# Mutating a nanobody against a ribonucleotide reductase glutaredoxin

A tryptophan on a β-strand marks this site, next to a helix that mixes hydrophobic and charged side chains. The target is the glutaredoxin subunit of a class Ib ribonucleoside-diphosphate reductase from Paenibacillaceae, and the binder is a 124-residue nanobody. All structures and effects described here come from computation, and none has been confirmed by experiment.

Target: MSIKVYWREHCSQCKSVIEYFEEKKLPVDTIDVTYDQDKFQEMLSLGGIATPLIVIGEHVIHSFDRQKLDRMLEGVH

Starting nanobody: QVQLQESGGGLVQPGGSLRLSCAASGRSSNLHAMGWFRQAPGKGREFVASIGIVTDRTDYTDSVKGRFTISRDNAKNTMYLQMNNLKPEDTATYYCARALRIRPDNSPEYFDHWGQGTQVTVSS

This is the structural model for those sequences.
Amino acid sequence: MSIKVYWREHCSQCKSVIEYFEEKKLPVDTIDVTYDQDKFQEMLSLGGIATPLIVIGEHVIHSFDRQKLDRMLEGVH
Amino acid sequence: QVQLQESGGGLVQPGGSLRLSCAASGRSSNLHAMGWFRQAPGKGREFVASIGIVTDRTDYTDSVKGRFTISRDNAKNTMYLQMNNLKPEDTATYYCARALRIRPDNSPEYFDHWGQGTQVTVSS
Repeated sequence: MSIKVYWREHCSQCKSVIEYFEEKKLPVDTIDVTYDQDKFQEMLSLGGIATPLIVIGEHVIHSFDRQKLDRMLEGVH
Repeated sequence: QVQLQESGGGLVQPGGSLRLSCAASGRSSNLHAMGWFRQAPGKGREFVASIGIVTDRTDYTDSVKGRFTISRDNAKNTMYLQMNNLKPEDTATYYCARALRIRPDNSPEYFDHWGQGTQVTVSS
């Protein structure tokens, strides 16, 4: 199960998402798209037009919702 | 390719201060945290301090809390370790390191890029 978070500078929801995954102690790739055109295009190709973009397996989540994330991660032990 | 270079080590008397710097060169978009480790002769690498890139959260090993301060300067792509009230047991080679992903703890196995090290010696 892979988890990725696309984030950028000056993004307050991005901090909340990163803190959430730090609490969960899960291995998460944190991808900075602020100055990286290739990674920004990668985010766009997934349908993400704004940060944070959270990808869990094949699921793409466009906003931070703790309860939704908790439910999605219940089966990932 | 990312390269890390430490500087600021040296010889200092007990109670003294040093400021270590870690300059990063090269590009990487995967970056979660930066940190300092140290290694005394005959011992393994010990975590000293870390700072989160997104959160600016800091973490310190207990033996340095209140004496060491980690900080960074995004404009210069540089991390610092201010070491105050130095003790002989702080003598070690200090390494800067970067973690590209969120990690369960600060074990050295979770850090992906390492510097060459700078010697800190605290002696009368």

Numbering is sequential along each chain, with no antibody scheme applied. Each step mutates the template, the best design so far, and is compared with it.

## 1. T55S

Thr55, in the nanobody's CDR2, rests against Ile18 on the target's helix. Removing its methyl group is predicted to be neutral, so the template stays. Ser55 lies against the target's Glu19 and hydrogen-bonds to Glu22, while the binder's His32 loses its own bond to that glutamate. Gains and losses may cancel.

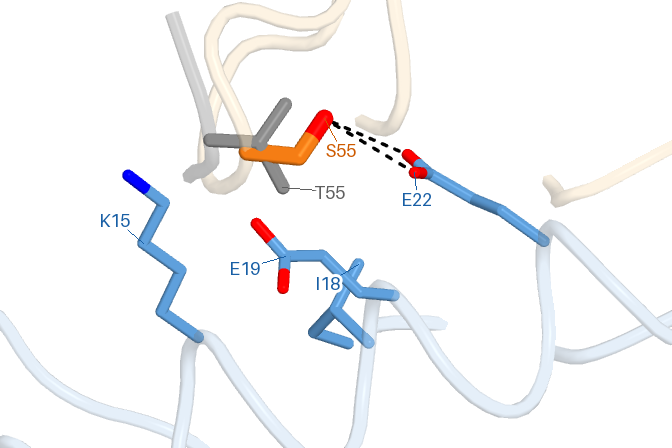
T55S near the target's Lys15, Ile18, Glu19 and Glu22, with the old side chain gray, the new one orange and target residues blue. Only one of the repeated predictions is pictured each time, with dashes for its possible hydrogen bonds; only those that persist from model to model count as bonds in the text.

## 2. N30I + R57T

Asn30 in CDR1 grazes the target's Thr30 and Ile31, and Arg57 in CDR2 forms a salt bridge with the target's Glu22. Predicted binding is about the same, and neither mutation is kept. Both new side chains make only marginal contact, which suggests that the salt bridge is dispensable.

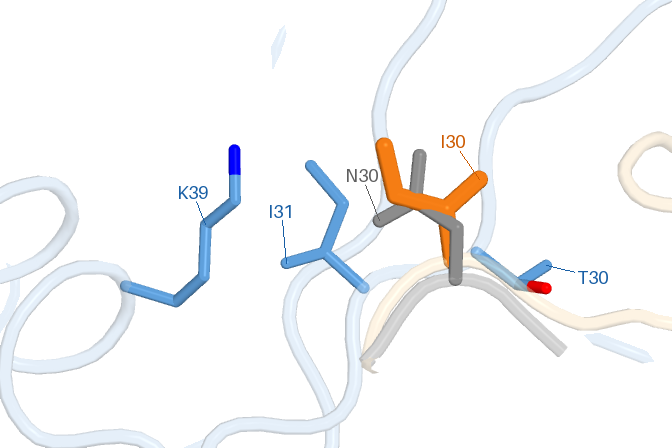
N30I beside the target's Thr30, Ile31 and Lys39.

## 3. L100D

Leu100 in CDR3 only brushes the target's Thr30. An aspartate here is expected to leave affinity unchanged and is not adopted. Asp100 is equally peripheral, which probably explains why a charge is tolerated. The neighboring Arg101 gains a hydrogen bond to the backbone of the target's Pro27.

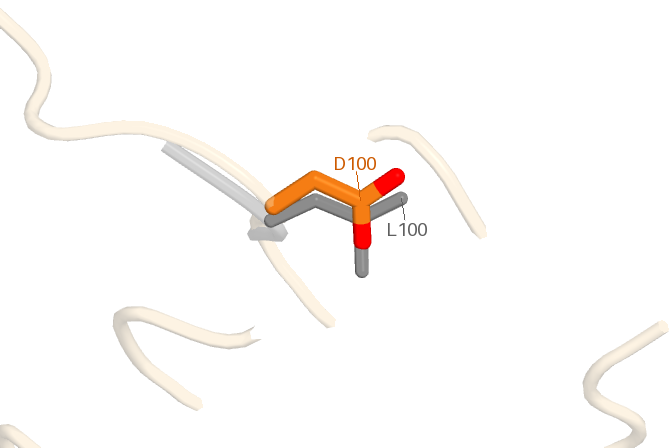
L100D, with no target residue close enough to be drawn.

## 4. N30Y + I53L + V54T

Asn30 lies at the rim, whereas the binder's Ile53 and Val54 both sit against the target's Trp7, with Val54 also touching Lys15 and Ile18. The variant is expected to be a weaker binder and is dropped. It cannot be placed reliably on the target. Threonine may bring an unwelcome hydroxyl to a largely nonpolar patch, but any of the three mutations could be responsible.

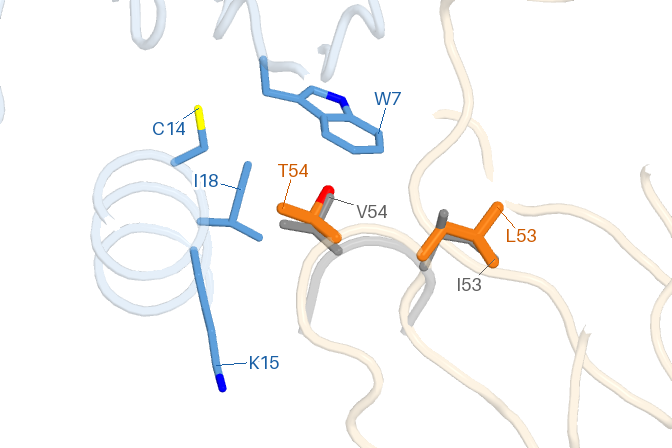
V54T and I53L near the target's Trp7, Cys14, Lys15 and Ile18.

## 5. L31I

The binder's Leu31, in CDR1, makes slight contact with the target's Thr30. Isoleucine is predicted to be neutral, leaving the template as it is. The new residue hydrogen-bonds to Thr30 through its main chain, including a backbone-to-backbone bond. β-branched residues favor extended conformations, which may suit pairing with a strand.

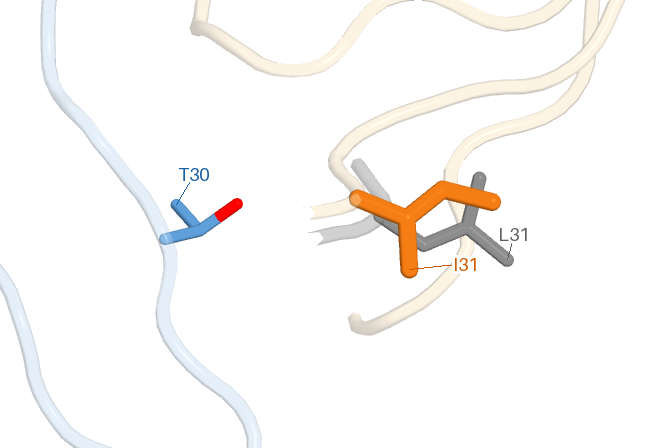
L31I next to the target's Thr30.

## 6. R101I + P104Y

In CDR3, Arg101 lies along the target's Asp29 and forms a salt bridge with it, while Pro104 skims the target's Lys25. The pair is expected to reduce affinity and is discarded. No dependable binding mode emerges. Isoleucine cannot pair with a carboxylate and tyrosine adds bulk, but their effects cannot be separated.

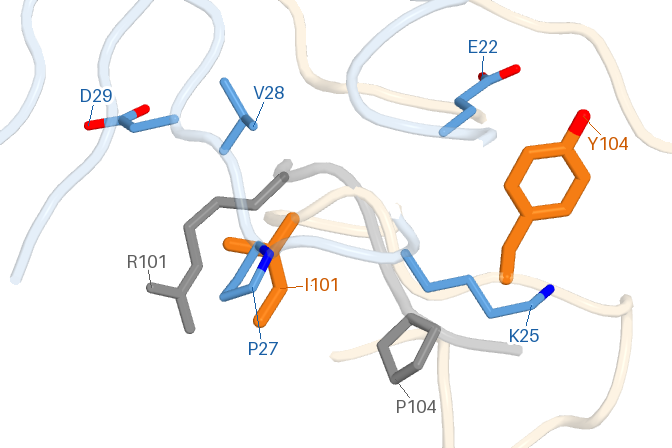
R101I and P104Y near the target's Glu22, Lys25, Pro27, Val28 and Asp29.

## 7. I53V + R101H

Ile53 contacts the target's Trp7, and Arg101 pairs with its Asp29. Predicted binding hardly changes, so the template stands.

Val53 still reaches Trp7, but His101 makes no lasting contact. The binder's Ser29 lets go of the target's Asp32 and Asp36. Meanwhile its Asn30 gains a hydrogen bond to the target's Asp29, and Val54 gains contacts with the target's Cys14 and Thr30. This rearrangement may compensate for the salt bridge, whose loss alone therefore need not explain step 6.

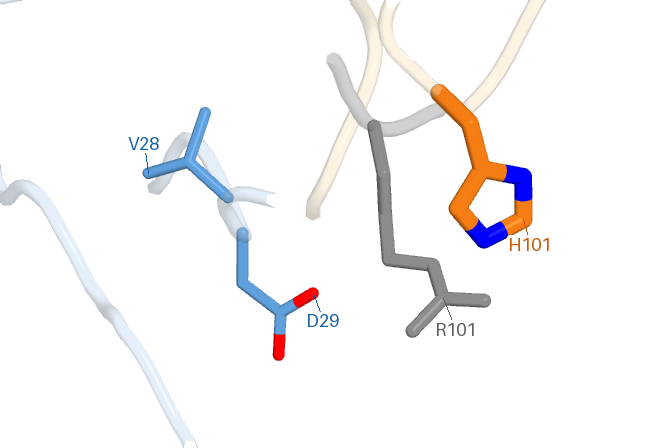
R101H beside the target's Val28 and Asp29.

## 8. S29F + L31I + R57Q

Ser29 in CDR1 pairs its backbone with the target's Asp32 and hydrogen-bonds to Asp36. The binder's Leu31 grazes the target's Thr30, and Arg57 forms its salt bridge with Glu22. This combination is predicted to be deleterious and is set aside.

The modelled complex is too uncertain to yield contacts. Since L31I and another replacement of Arg57 are tolerated in earlier steps, suspicion falls on Phe29, a large nonpolar ring facing acidic residues.

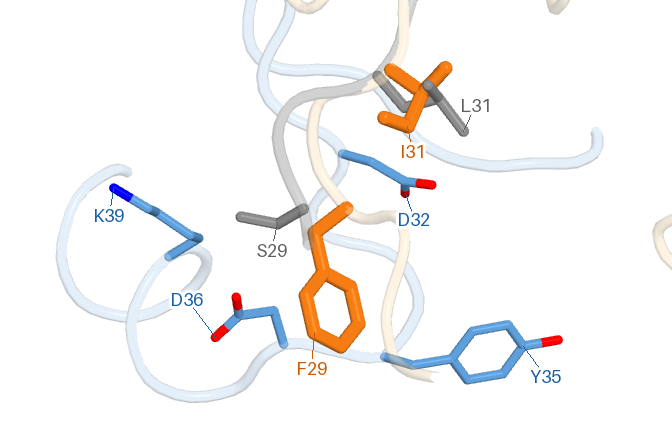
S29F and L31I, with the target's Asp32, Tyr35, Asp36 and Lys39.

## 9. S29I + I102M

Ser29 holds the target's Asp32 and Asp36. Ile102 in CDR3 nestles among the target's Phe21, Glu22, Val28 and Thr30, and pairs its backbone with Val28. Predicted binding is weaker, and the template is retained. The variant has no trustworthy placement. Isoleucine lacks the serine's hydroxyl, and flexible methionine may fit less snugly than Ile102, so either could contribute.

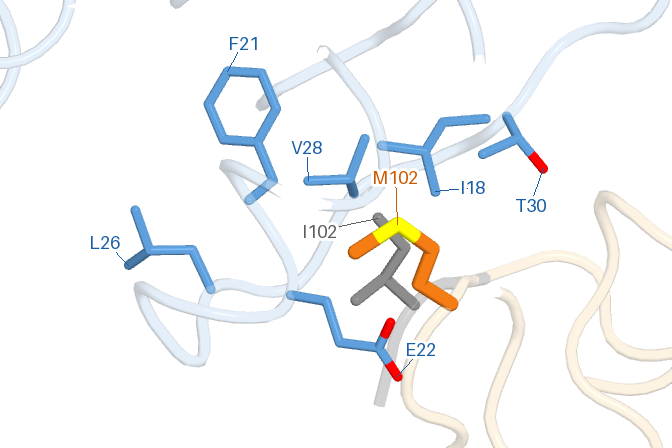
I102M among the target's Ile18, Phe21, Glu22, Leu26, Val28 and Thr30.

## 10. N30S + L31V

The binder's Asn30 and Leu31 both lie loosely against the target's Thr30. No appreciable change in affinity is expected, and neither mutation is carried forward. Ser30 remains marginal, while Val31 makes the same main-chain hydrogen bonds to Thr30 as isoleucine does in step 5, again without an evident benefit.

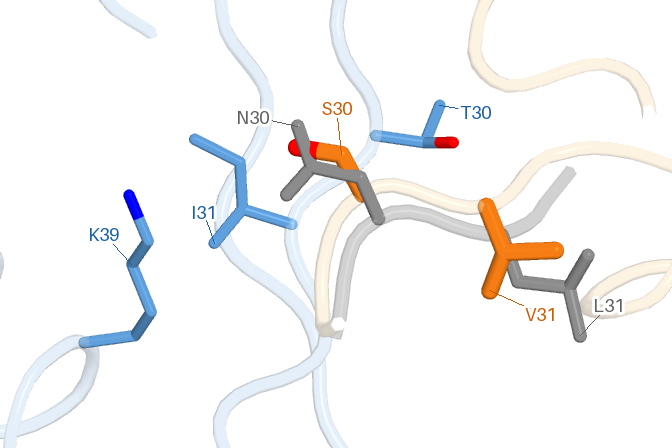
L31V and N30S near the target's Thr30, Ile31 and Lys39.

## 11. N30S + R101I + I102K

Asn30 is peripheral, Arg101 pairs with the target's Asp29, and Ile102 occupies the patch around the target's Phe21 and Val28. A weaker binder is expected, so the variant is dropped. Its position on the target is unresolved. N30S is tolerated in step 10, which points toward CDR3, where lysine would bring a charge to a mostly hydrophobic spot. R101I may also contribute.

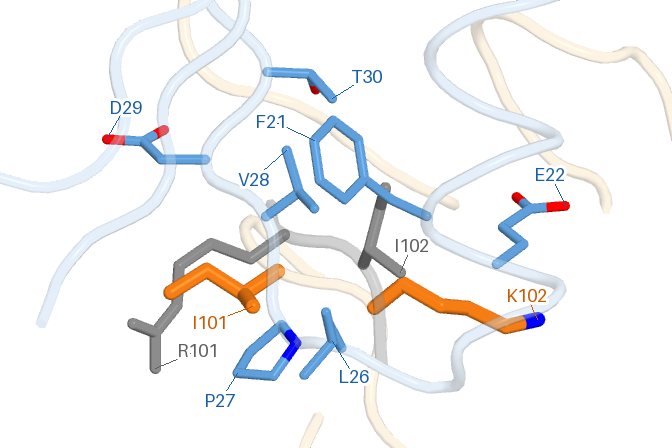
I102K and R101I near the target's Phe21, Glu22, Val28, Asp29 and Thr30.

## 12. L31I + T55S + L100D

The binder's Leu31 and Leu100 graze the target's Thr30, and Thr55 rests on its Ile18. Together, the mutations are expected to enhance affinity, and this design becomes the template.

The binder's Ile31 makes main-chain hydrogen bonds to Thr30, Ser55 bonds to the target's Glu22 as His32 releases it, and Asp100 stays peripheral. Each mutation is neutral alone, so small effects may be adding up or reinforcing one another.

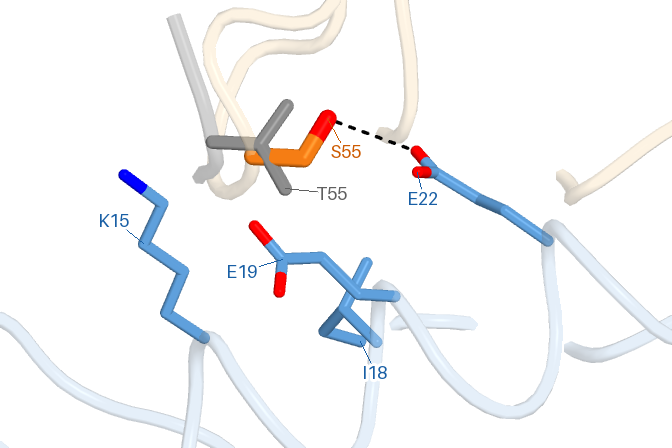
T55S near the target's Lys15, Ile18, Glu19 and Glu22.

## 13. P104Q

Pro104 makes only glancing contact with the target's Lys25. Glutamine is predicted to be beneficial and enters the template. Gln104 touches Lys25 just as lightly, so the contacts do not explain the gain.

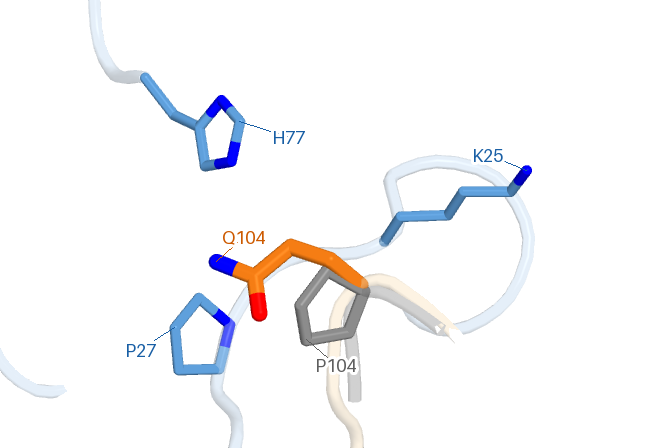
P104Q near the target's Lys25, Pro27 and His77.

## 14. R57Y

In the current template, Arg57 merely brushes the target's Glu19, Glu22 and Glu23. Tyrosine is expected to reduce affinity sharply and is rejected. No reliable complex is obtained. Because threonine is tolerated in step 2, albeit in a different background, the rigid ring may be more of a problem than the missing charge.

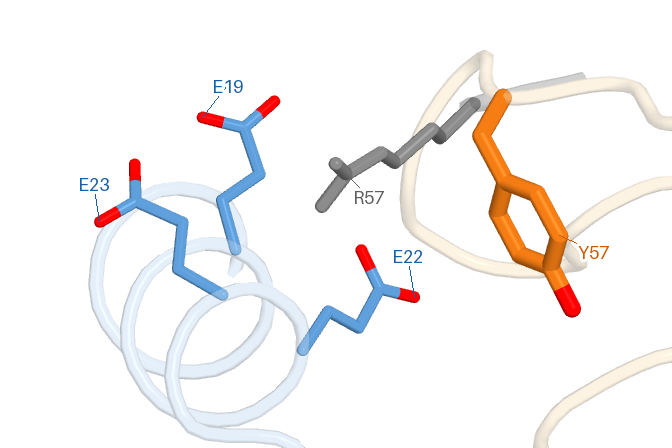
R57Y facing the target's Glu19, Glu22 and Glu23.

## 15. A99N + Q104P

Ala99 in CDR3 has no consistent contact with the target, and Gln104 skims its Lys25. Predicted binding is stronger, and both mutations join the template, restoring the original proline.

Asn99 makes no steady contact either, and Pro104 remains marginal, but the binder's His32 regains its hydrogen bond to the target's Glu22. Since step 13 favors glutamine over proline, Asn99 may be acting through loop shape, although it is not tested alone.

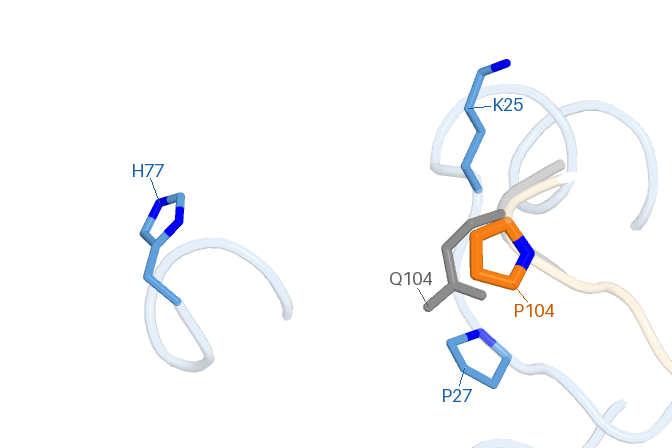
Q104P near the target's Lys25, Pro27 and His77.

## 16. I31L + S55T

The binder's Ile31 bonds through its main chain to the target's Thr30, and Ser55 bonds to Glu22. Reverting both is predicted to be strongly deleterious, so Ile31 and Ser55 stay.

Leu31 keeps the main-chain bonds, showing that they do not require β-branching. Thr55 lies against the target's Lys15, Ile18 and Glu19 but has no bond to Glu22. That loss is the likeliest visible cause, though the neutral result of step 1 suggests that its value depends on context.

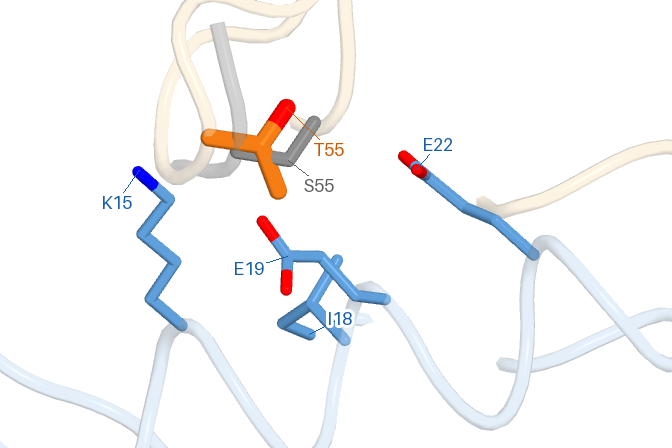
S55T near the target's Lys15, Ile18, Glu19 and Glu22.

## 17. H32W + I53F

His32 in CDR1 hydrogen-bonds to the target's Glu22, and Ile53 now only lightly touches its Trp7. The double mutant is expected to be a much weaker binder and is discarded. It finds no convincing position on the target. Either enlarged side chain could crowd the space between the loops and the target.

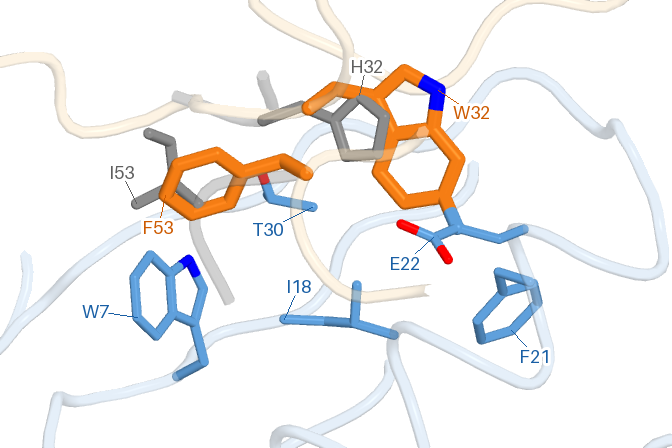
H32W and I53F near the target's Trp7, Ile18, Phe21, Glu22 and Thr30.

## 18. R57Y

Arg57, in the template from step 15, grazes the target's Glu22 and Glu23. Predicted binding with tyrosine is far weaker, and arginine stays. As in step 14, the complex is unresolved, reinforcing the inference that an aromatic ring sits poorly beside these glutamates.

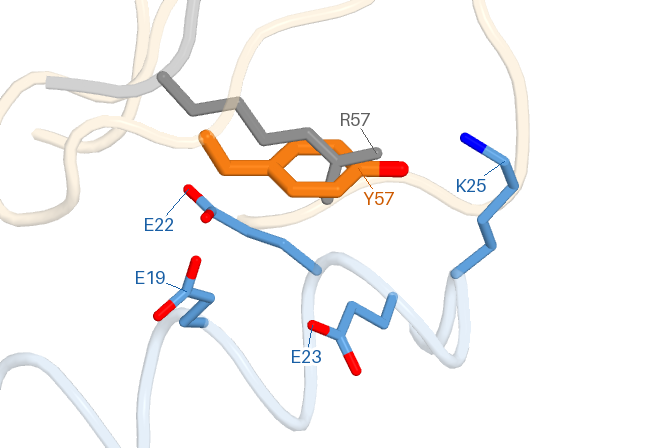
R57Y near the target's Glu19, Glu22, Glu23 and Lys25.

## 19. R103Y + Y110N

Neither Arg103 nor Tyr110, both in CDR3, has a persistent contact with the target. The pair is expected to enhance affinity and is adopted. Tyr103 and Asn110 make no steady contacts either, so any effect is presumably indirect, perhaps through loop conformation.

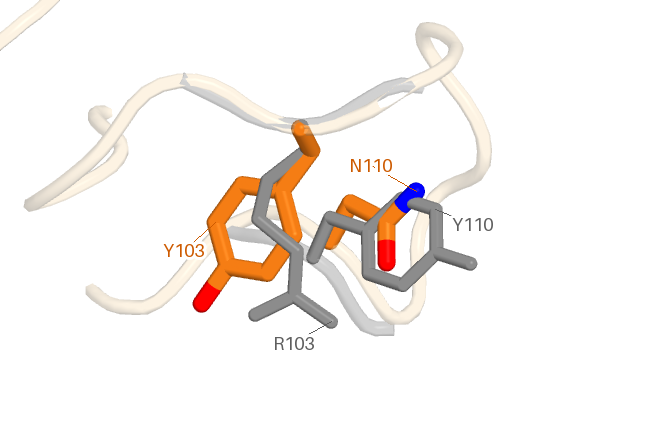
R103Y and Y110N, with no target residue close enough to be drawn.

## What the predictions favor

The best design is that of step 19, carrying L31I + T55S + A99N + L100D + R103Y + Y110N. It is expected to be a far stronger binder than the starting nanobody, and its interface is modelled with confidence.

Final nanobody: QVQLQESGGGLVQPGGSLRLSCAASGRSSNIHAMGWFRQAPGKGREFVASIGIVSDRTDYTDSVKGRFTISRDNAKNTMYLQMNNLKPEDTATYYCARNDRIYPDNSPENFDHWGQGTQVTVSS

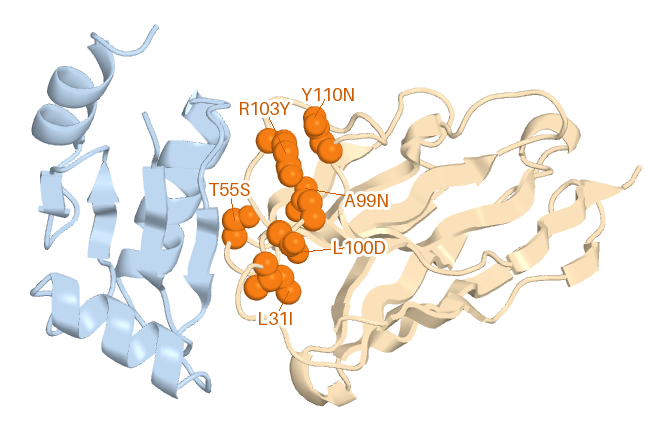
The final complex, with the target pale blue, the binder pale orange and side chains that differ from the start as orange spheres.

The predictions favor main-chain pairing along the target's strand and adjoining loop, from the binder's Ser29 to Asp32, Ile31 to Thr30 and Ile102 to Val28. Compact, branched hydrophobic side chains suit the nonpolar patches, with Ile102 against the target's Phe21 and Val28, and Val54 against its Trp7 and Ile18.

The target's acidic residues call for polar partners: Ser29 for Asp36, His32 and Ser55 for Glu22, and Arg101 for Asp29, although that salt bridge can be compensated. Pro104 rests on the target's Pro27. Binder positions 99, 100, 103 and 110 make little or no contact, yet are worth varying in combination.

The clearest thing to avoid is tyrosine at binder position 57. Evidence from combined mutations also argues against bulky hydrophobes at 29, large aromatics at 32 and 53, a polar residue at 54, isoleucine at 101 and any replacement of Ile102 with a long, flexible side chain.